# Designing a nanobody against a Flexistipes DUF493 protein

Our target is a DUF493 domain-containing protein from Flexistipes: MANRFDELMEFPSIYTFKIIGKNSGTFKKDVQNLKTEDREWEQTEALSKGDNYISFRLTTVIENSDELEYFYRHISKIRDLHFYV

Our starting binder is a nanobody, numbered sequentially along its chain: QVQLQESGGGLVQTGGSLRLSCKASGRTSGILLVAWSRQAPGKQREFVASILVVLDVTYYSGSVKGRFTVSRDNAKETVYLQMNDLKPEDSAVYYCAAMARSSSSSGGSFETYWGRGTQVTVSS

A model of the two together, with the target as the first chain:
Amino acid sequence: MANRFDELMEFPSIYTFKIIGKNSGTFKKDVQNLKTEDREWEQTEALSKGDNYISFRLTTVIENSDELEYFYRHISKIRDLHFYV
Amino acid sequence: QVQLQESGGGLVQTGGSLRLSCKASGRTSGILLVAWSRQAPGKQREFVASILVVLDVTYYSGSVKGRFTVSRDNAKETVYLQMNDLKPEDSAVYYCAAMARSSSSSGGSFETYWGRGTQVTVSS
């Protein structure tokens, strides 16, 4: 079945995920586990709400729509997750 | 459900400019991405430009890069497509589309919503 991202962007593309969650070891570990070893990743971070929450921006080259679907599916399962885009 | 309404289409001369608007209503808080696509008679619908709405990251097809700009007005729930240096080959029905997280929330699911389109005609 056609992937919905195929209709709305071209690939390959430099893509940034924003992932916000509790400032916990569990959340941070799950975010780092998203970064697959088959590509280069750029990461930045910011703390908020008195250091109770942390925001990650992960940037990489995405080769096709199936990869985006894969990453979003895994992001949605992160423990202590608050929000993602 | 997300509803999308395009506006701003019309007739313009080669070299001219036009700005399209895409106003979103309904459950807009889940929108990840808004895109513009276009379809000319007898051709397949093709990607034009898109924006990741929270991050303001933009993407462009090669055919429009440098001439078109996508932007967003958060307060109005509206995404714009500024089209400059228009050419006859830009003539098409322009569609706005939004990809939003599914209201069923089964983790990582998205739905795509399309507007009805607005005609852009560029005369020689």

All structures here, and all verdicts on binding, are computed rather than measured.

## Round 1: p.Leu33Met

We begin in the binder's CDR1, where Leu33 rests against the target's helical Leu8. Carrying p.Leu33Met, the binder forms a stronger predicted interaction than the starting design, so this becomes our reference. Methionine still meets Leu8, and the binder's Tyr59 now reaches target Ser13. Perhaps an unbranched hydrophobic chain fits more comfortably here.

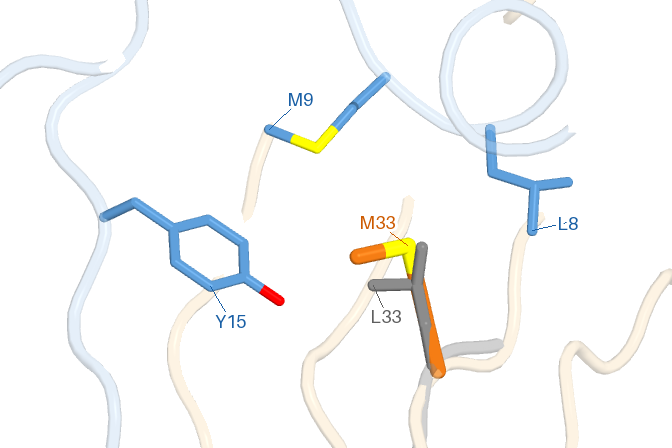
Here is p.Leu33Met beside target Leu8, Met9 and Tyr15, with the old side chain gray, the new one orange and target residues blue. Throughout, dashed lines are the polar contacts of just the one model drawn; the text counts only contacts that most of the models share.

## Round 2: p.Tyr59Gly/p.Met99Gln

Tyr59, in CDR2, touches target Met9 and Ser13 and hydrogen-bonds to the Ile14 backbone. Met99, in CDR3, lies against target Arg4, Phe5 and Leu8. This variant's predicted grip is far looser than the reference's. No reliable pose emerges. Losing the ring or putting an amide among hydrophobic groups could each be responsible.

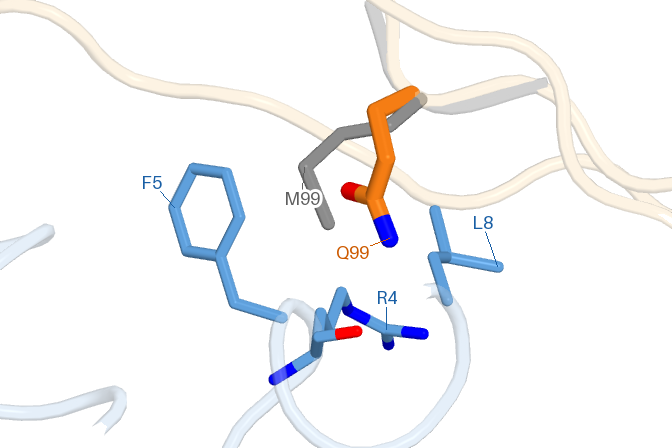
We see p.Met99Gln, laid onto the earlier pose, near target Arg4, Phe5 and Leu8.

## Round 3: p.Leu32Arg/p.Leu55Val

Leu32, in CDR1, nestles against target Phe5, Tyr72 and Val85, while Leu55, in CDR2, covers target Thr16, Lys18 and Val85. Together, these mutations are expected to weaken binding sharply. Arg32 trades Phe5 and Tyr72 for Phe83 and Tyr84, Val55 touches only Lys18 and Arg57, and several CDR3 contacts disappear. A charge probably suits the hydrophobic patch poorly, though valine may share the blame.

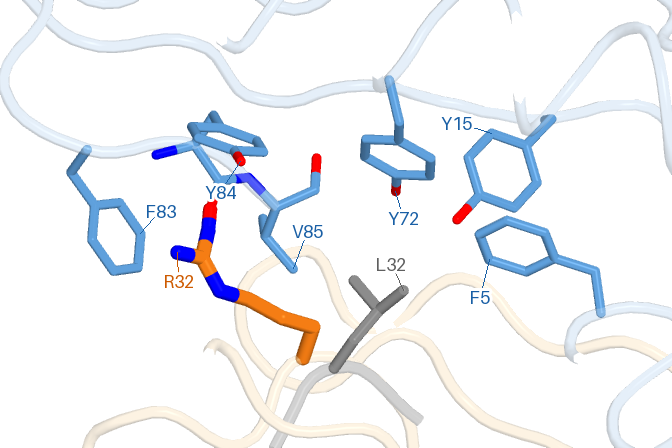
This is p.Leu32Arg among target Phe5, Tyr15, Tyr72, Phe83, Tyr84 and Val85.

## Round 4: p.Leu52Asp

Leu52, in CDR2, leans on Tyr15 in a target strand. If the binder takes on p.Leu52Asp, its engagement will likely be severely impaired. We get no dependable pose, plausibly because a carboxylate is costly to bury against an aromatic ring.

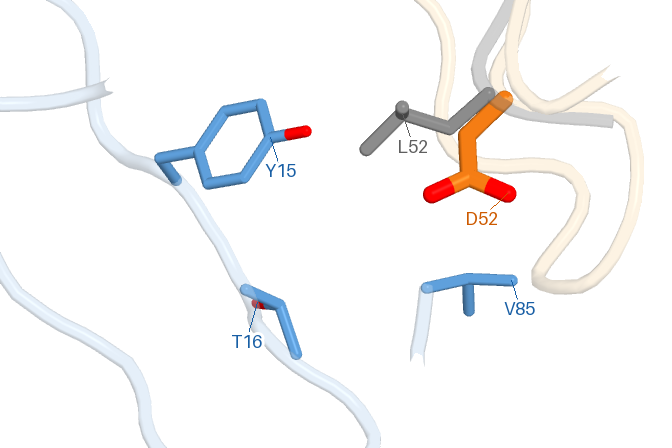
Here p.Leu52Asp appears with target Tyr15, Thr16 and Val85.

## Round 5: p.Leu32Val/p.Glu111Asp

We return to Leu32, against target Phe5, Tyr72 and Val85, and also change CDR3's Glu111, which only grazes target Arg4. This form of the binder is predicted to grip less tightly. Asp111 still grazes Arg4, but Val32 keeps only Val85, suggesting that valine is too short to reach the rings.

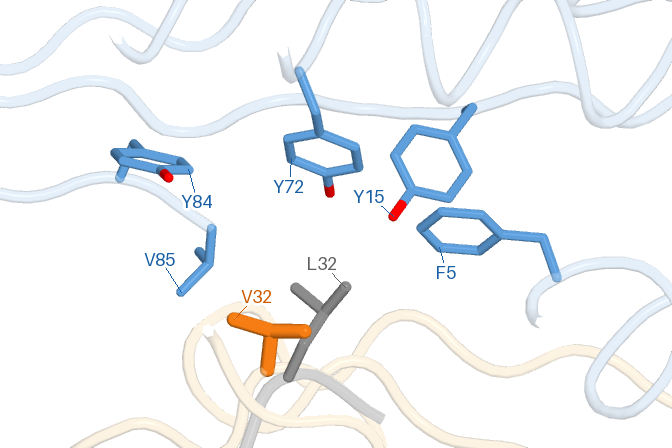
We see p.Leu32Val with target Phe5, Tyr15, Tyr72, Tyr84 and Val85.

## Round 6: p.Met99Val/p.Arg101Gly

Met99 contacts target Arg4, Phe5 and Leu8. Further along CDR3, Arg101 lies against target Tyr84 and hydrogen-bonds to its backbone. With both mutations, the modelled interaction is much weaker than the reference's. Val99 retains Phe5 and Leu8, whereas Gly101 has no lasting contact. The lost hold on Tyr84 is a plausible cause, but we cannot separate the two changes.

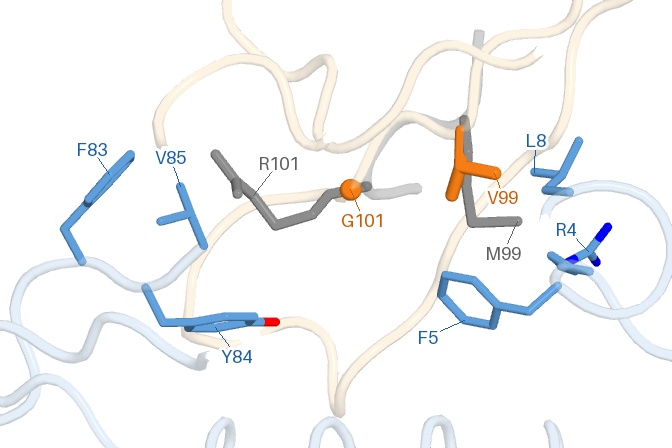
This view shows p.Met99Val/p.Arg101Gly with target Arg4, Phe5, Leu8, Phe83, Tyr84 and Val85.

## Round 7: p.Gly107Asn

Gly107, in CDR3, just brushes target Ser76 and Tyr84. The p.Gly107Asn variant's predicted grip is about as tight as before, and we keep the reference. Asparagine skims Arg73 and Ser76, so this position probably has room to spare.

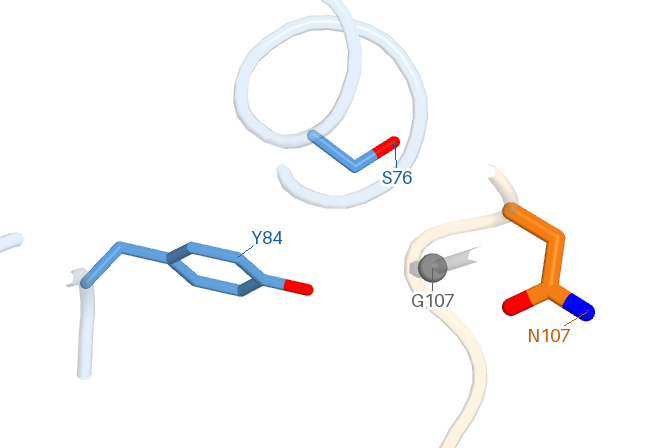
Here is p.Gly107Asn near target Ser76 and Tyr84.

## Round 8: p.Leu55Phe

Now Leu55, which sits on target Thr16, Lys18 and Val85, changes alone. We expect p.Leu55Phe to weaken binding greatly. The ring keeps Thr16 and Lys18, leaves Val85, and reaches Phe17 and Arg57. Those contacts alone don't explain the drop; a rigid ring may fit this strand surface awkwardly.

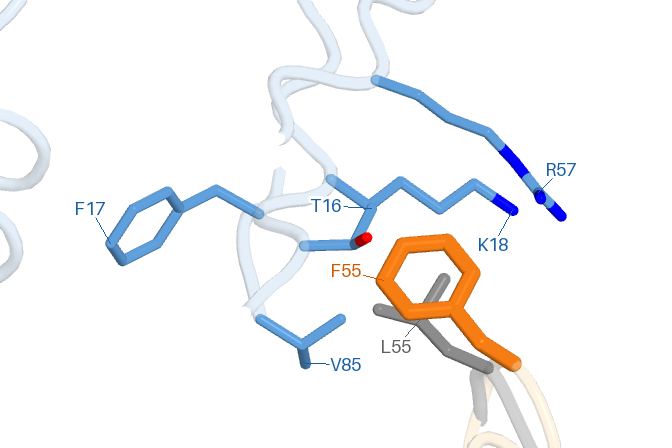
We see p.Leu55Phe with target Thr16, Phe17, Lys18, Arg57 and Val85.

## Round 9: p.Leu32Trp

Next is Leu32 again, beside target Phe5, Tyr72 and Val85. With tryptophan here, engagement will likely be badly impaired. Yet Trp32 has the same partners, and the binder's Phe110 even gains packing against target Arg4. The contacts give no explanation, though crowding is possible. Taken with valine, this suggests a site sized for leucine.

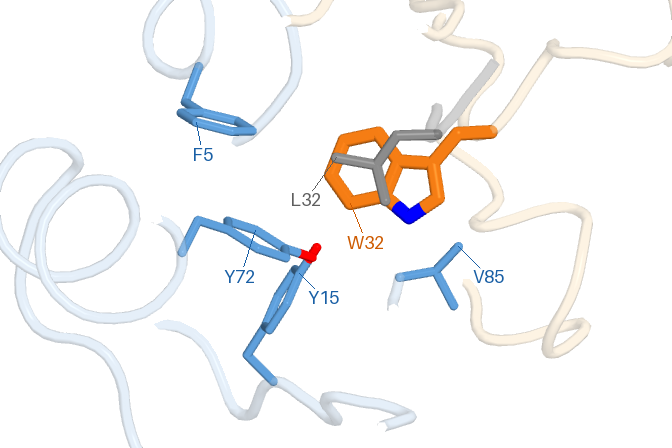
This is p.Leu32Trp among target Phe5, Tyr15, Tyr72 and Val85.

## Round 10: p.Gly107Ala/p.Glu111Asp

Both residues are peripheral, Gly107 near target Ser76 and Tyr84, Glu111 near target Arg4. This form is predicted to grip about as tightly as the reference, which stays. Ala107 brushes Arg73 and Ser76, and Asp111 brushes Arg4. Since Asp111 appears tolerated, valine looks the likelier culprit in round 5.

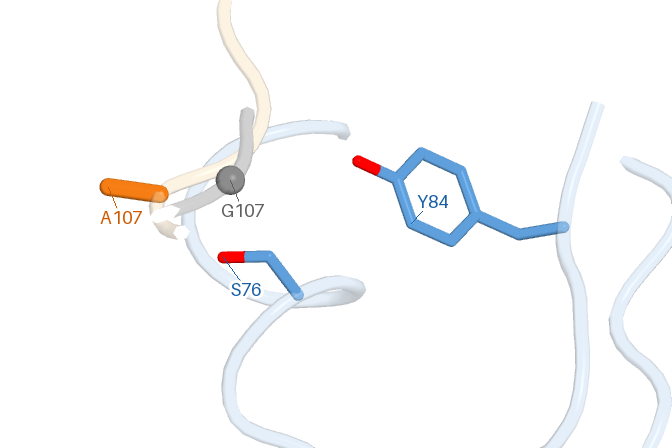
Here p.Gly107Ala appears beside target Ser76 and Tyr84.

## Round 11: p.Leu52Ile

Leu52, the partner of target Tyr15, now becomes its isomer. Carrying p.Leu52Ile, the binder forms a weaker predicted interaction than the reference. Isoleucine still touches Tyr15, and the binder's Met33 gains target Phe5, so lost contacts aren't the explanation. Branching close to the backbone may spoil the fit.

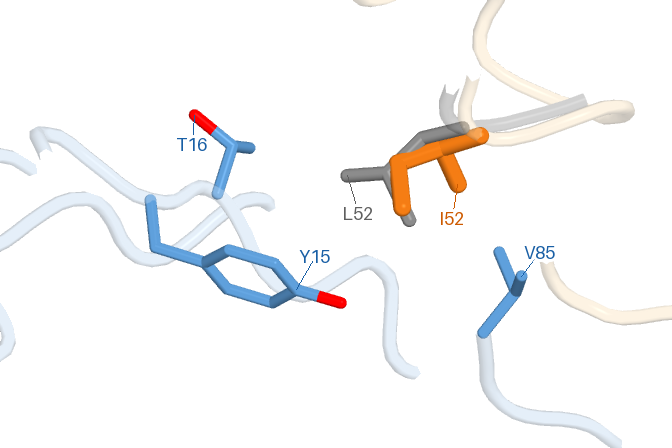
We see p.Leu52Ile with target Tyr15, Thr16 and Val85.

## Round 12: p.Tyr59Arg

Recall that Tyr59 touches target Met9 and Ser13 and bonds to the Ile14 backbone. The p.Tyr59Arg variant's computed grip is far looser than before. Arginine keeps Met9 and the Ile14 bond, touches Tyr15 and hydrogen-bonds to Ser13. The binder's Met33 also reaches Met9, but its Ser50 loses a hydrogen bond to the target's Leu8 backbone. That loss, or a charge replacing a neutral ring, may outweigh the gains.

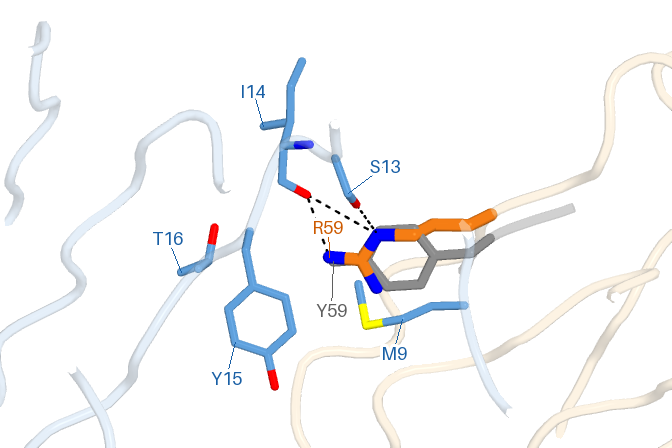
This is p.Tyr59Arg alongside target Met9, Ser13, Ile14, Tyr15 and Thr16.

## Round 13: p.Val57Asn/p.Arg101Lys

Val57, in CDR2, has no persistent target contact, while Arg101 holds target Tyr84 by packing and a bond to its backbone. The pair is expected to improve binding, and becomes our reference. Asn57 hydrogen-bonds to target Thr16, and Lys101 preserves both interactions with Tyr84, although the binder's Leu55 lets go of target Val85. The new bond may help, but neither mutation is tested alone.

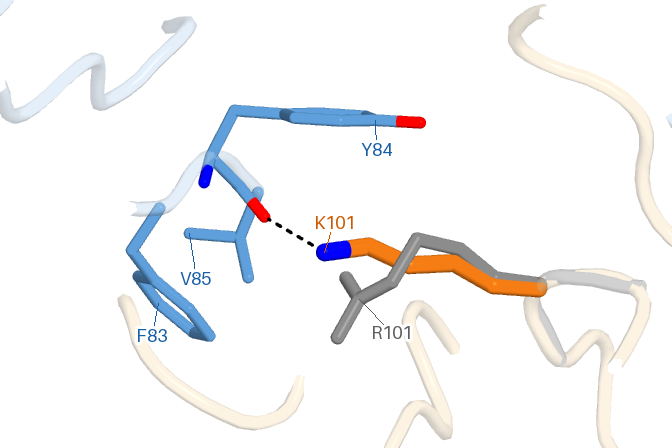
Here is p.Arg101Lys with target Phe83, Tyr84 and Val85.

## Round 14: p.Asp56Gly/p.Met99Ala

Asp56, in CDR2, makes no steady contact, and Met99 starts out against target Arg4, Phe5 and Leu8. If the binder takes on both mutations, its engagement will likely be enhanced, so we carry them forward. Gly56 stays clear of the target, Ala99 scarcely meets Phe5 and Leu8, and the binder's Met33 picks up Phe5. Alanine may make room for Met33, or glycine may relax CDR2. Either way, bulk at position 99 appears dispensable here.

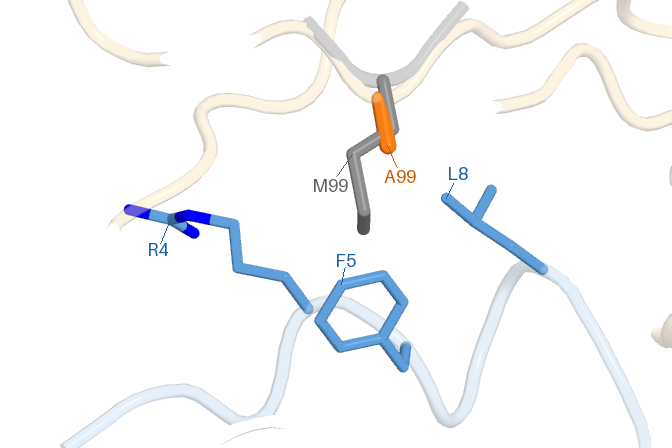
We see p.Met99Ala near target Arg4, Phe5 and Leu8.

## Round 15: p.Thr112Asn

Thr112, in CDR3, presses against target Leu8. The p.Thr112Asn form is predicted to grip much less tightly than the reference. Asparagine finds no stable partner, the pose shifts, and the binder's framework Arg45 loses its salt bridge to target Glu7. Threonine's methyl group probably suits Leu8 better than an amide does.

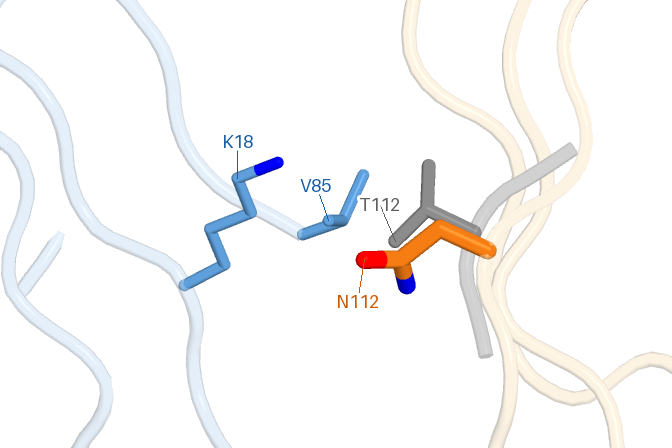
This shows p.Thr112Asn with target Lys18 and Val85, the old binder laid onto the new pose.

## Round 16: p.Gly107Ala

In the current reference, Gly107's backbone hydrogen-bonds to target Ser76. Carrying p.Gly107Ala, the binder forms a predicted interaction that roughly matches the reference's, and we retain glycine. Alanine keeps the bond, presumably because it needs only the backbone.

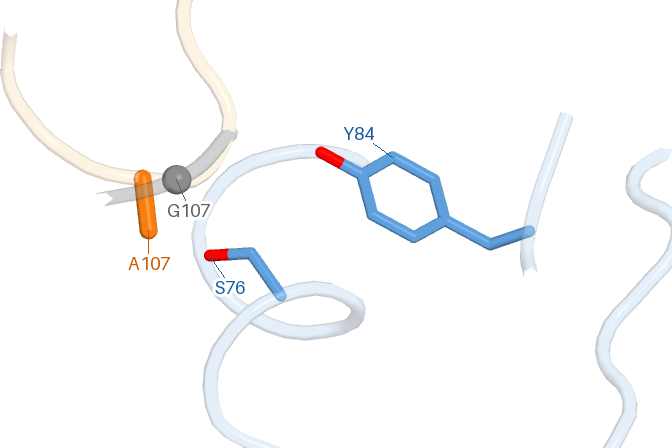
Here p.Gly107Ala sits near target Ser76 and Tyr84.

## Round 17: p.Leu32Ser/p.Thr112Lys

Leu32 contacts target Phe5, Tyr72 and Val85, and Thr112 contacts target Leu8. This variant's predicted grip is far looser than the reference's. No trustworthy pose is found. Both mutations put polar groups against hydrophobic surface, so either could be the cause.

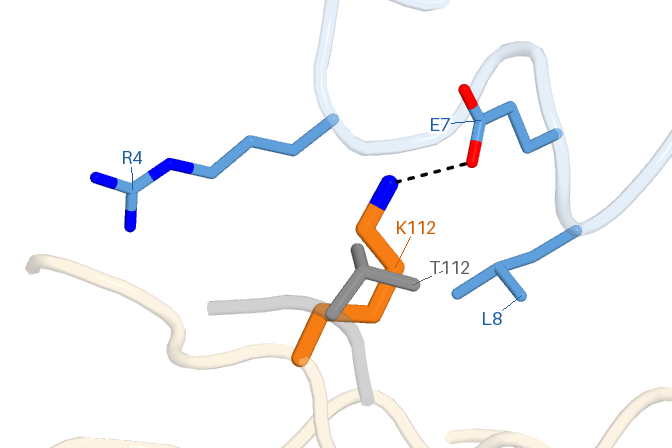
We see p.Thr112Lys with target Arg4, Glu7 and Leu8.

## What this target wants

Our best design comes from round 14 and carries p.Leu33Met/p.Asp56Gly/p.Val57Asn/p.Met99Ala/p.Arg101Lys. It has a confidently modelled interface and is predicted to bind far better than the start.

Its sequence is: QVQLQESGGGLVQTGGSLRLSCKASGRTSGILMVAWSRQAPGKQREFVASILVVLGNTYYSGSVKGRFTVSRDNAKETVYLQMNDLKPEDSAVYYCAAAAKSSSSSGGSFETYWGRGTQVTVSS

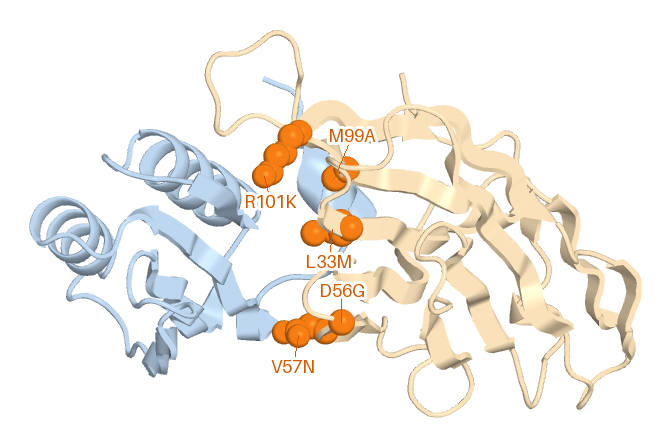
Here is the whole final complex, target pale blue and binder pale orange, with side chains that differ from the start as orange spheres.

The predictions favor closely fitted hydrophobic cover for the target's Phe5 and Leu8. On the binder, that means leucine at 32, which also reaches target Tyr72 and Val85, methionine at 33 and threonine at 112. The binder's Ala35, Phe47 and Phe110 add to this cover, though we never vary them. Along the target's strands, the predictions favor binder Leu52 against Tyr15, Leu55 over Thr16 and Lys18, and Tyr59 by Ser13 and Ile14.

Polar contacts complete the model. The binder's Arg45 pairs with target Glu7, its Ser37 and Ser50 bond to the target backbone at Glu7 and Leu8, and a long basic residue at binder position 101 holds target Tyr84. Gly56, Asn57, Ala99 and Lys101 are favored only as the pairs tested, and Asn57's bond to Thr16 is not among the final contacts. Binder positions 107 and 111 appear tolerant of modest changes.

The predictions argue against charged or polar replacements at binder positions 32, 52, 59 and 112, larger rings at 32 and 55, and even isoleucine at 52. On this surface, a side chain's fit seems to matter more than how many neighbors it touches.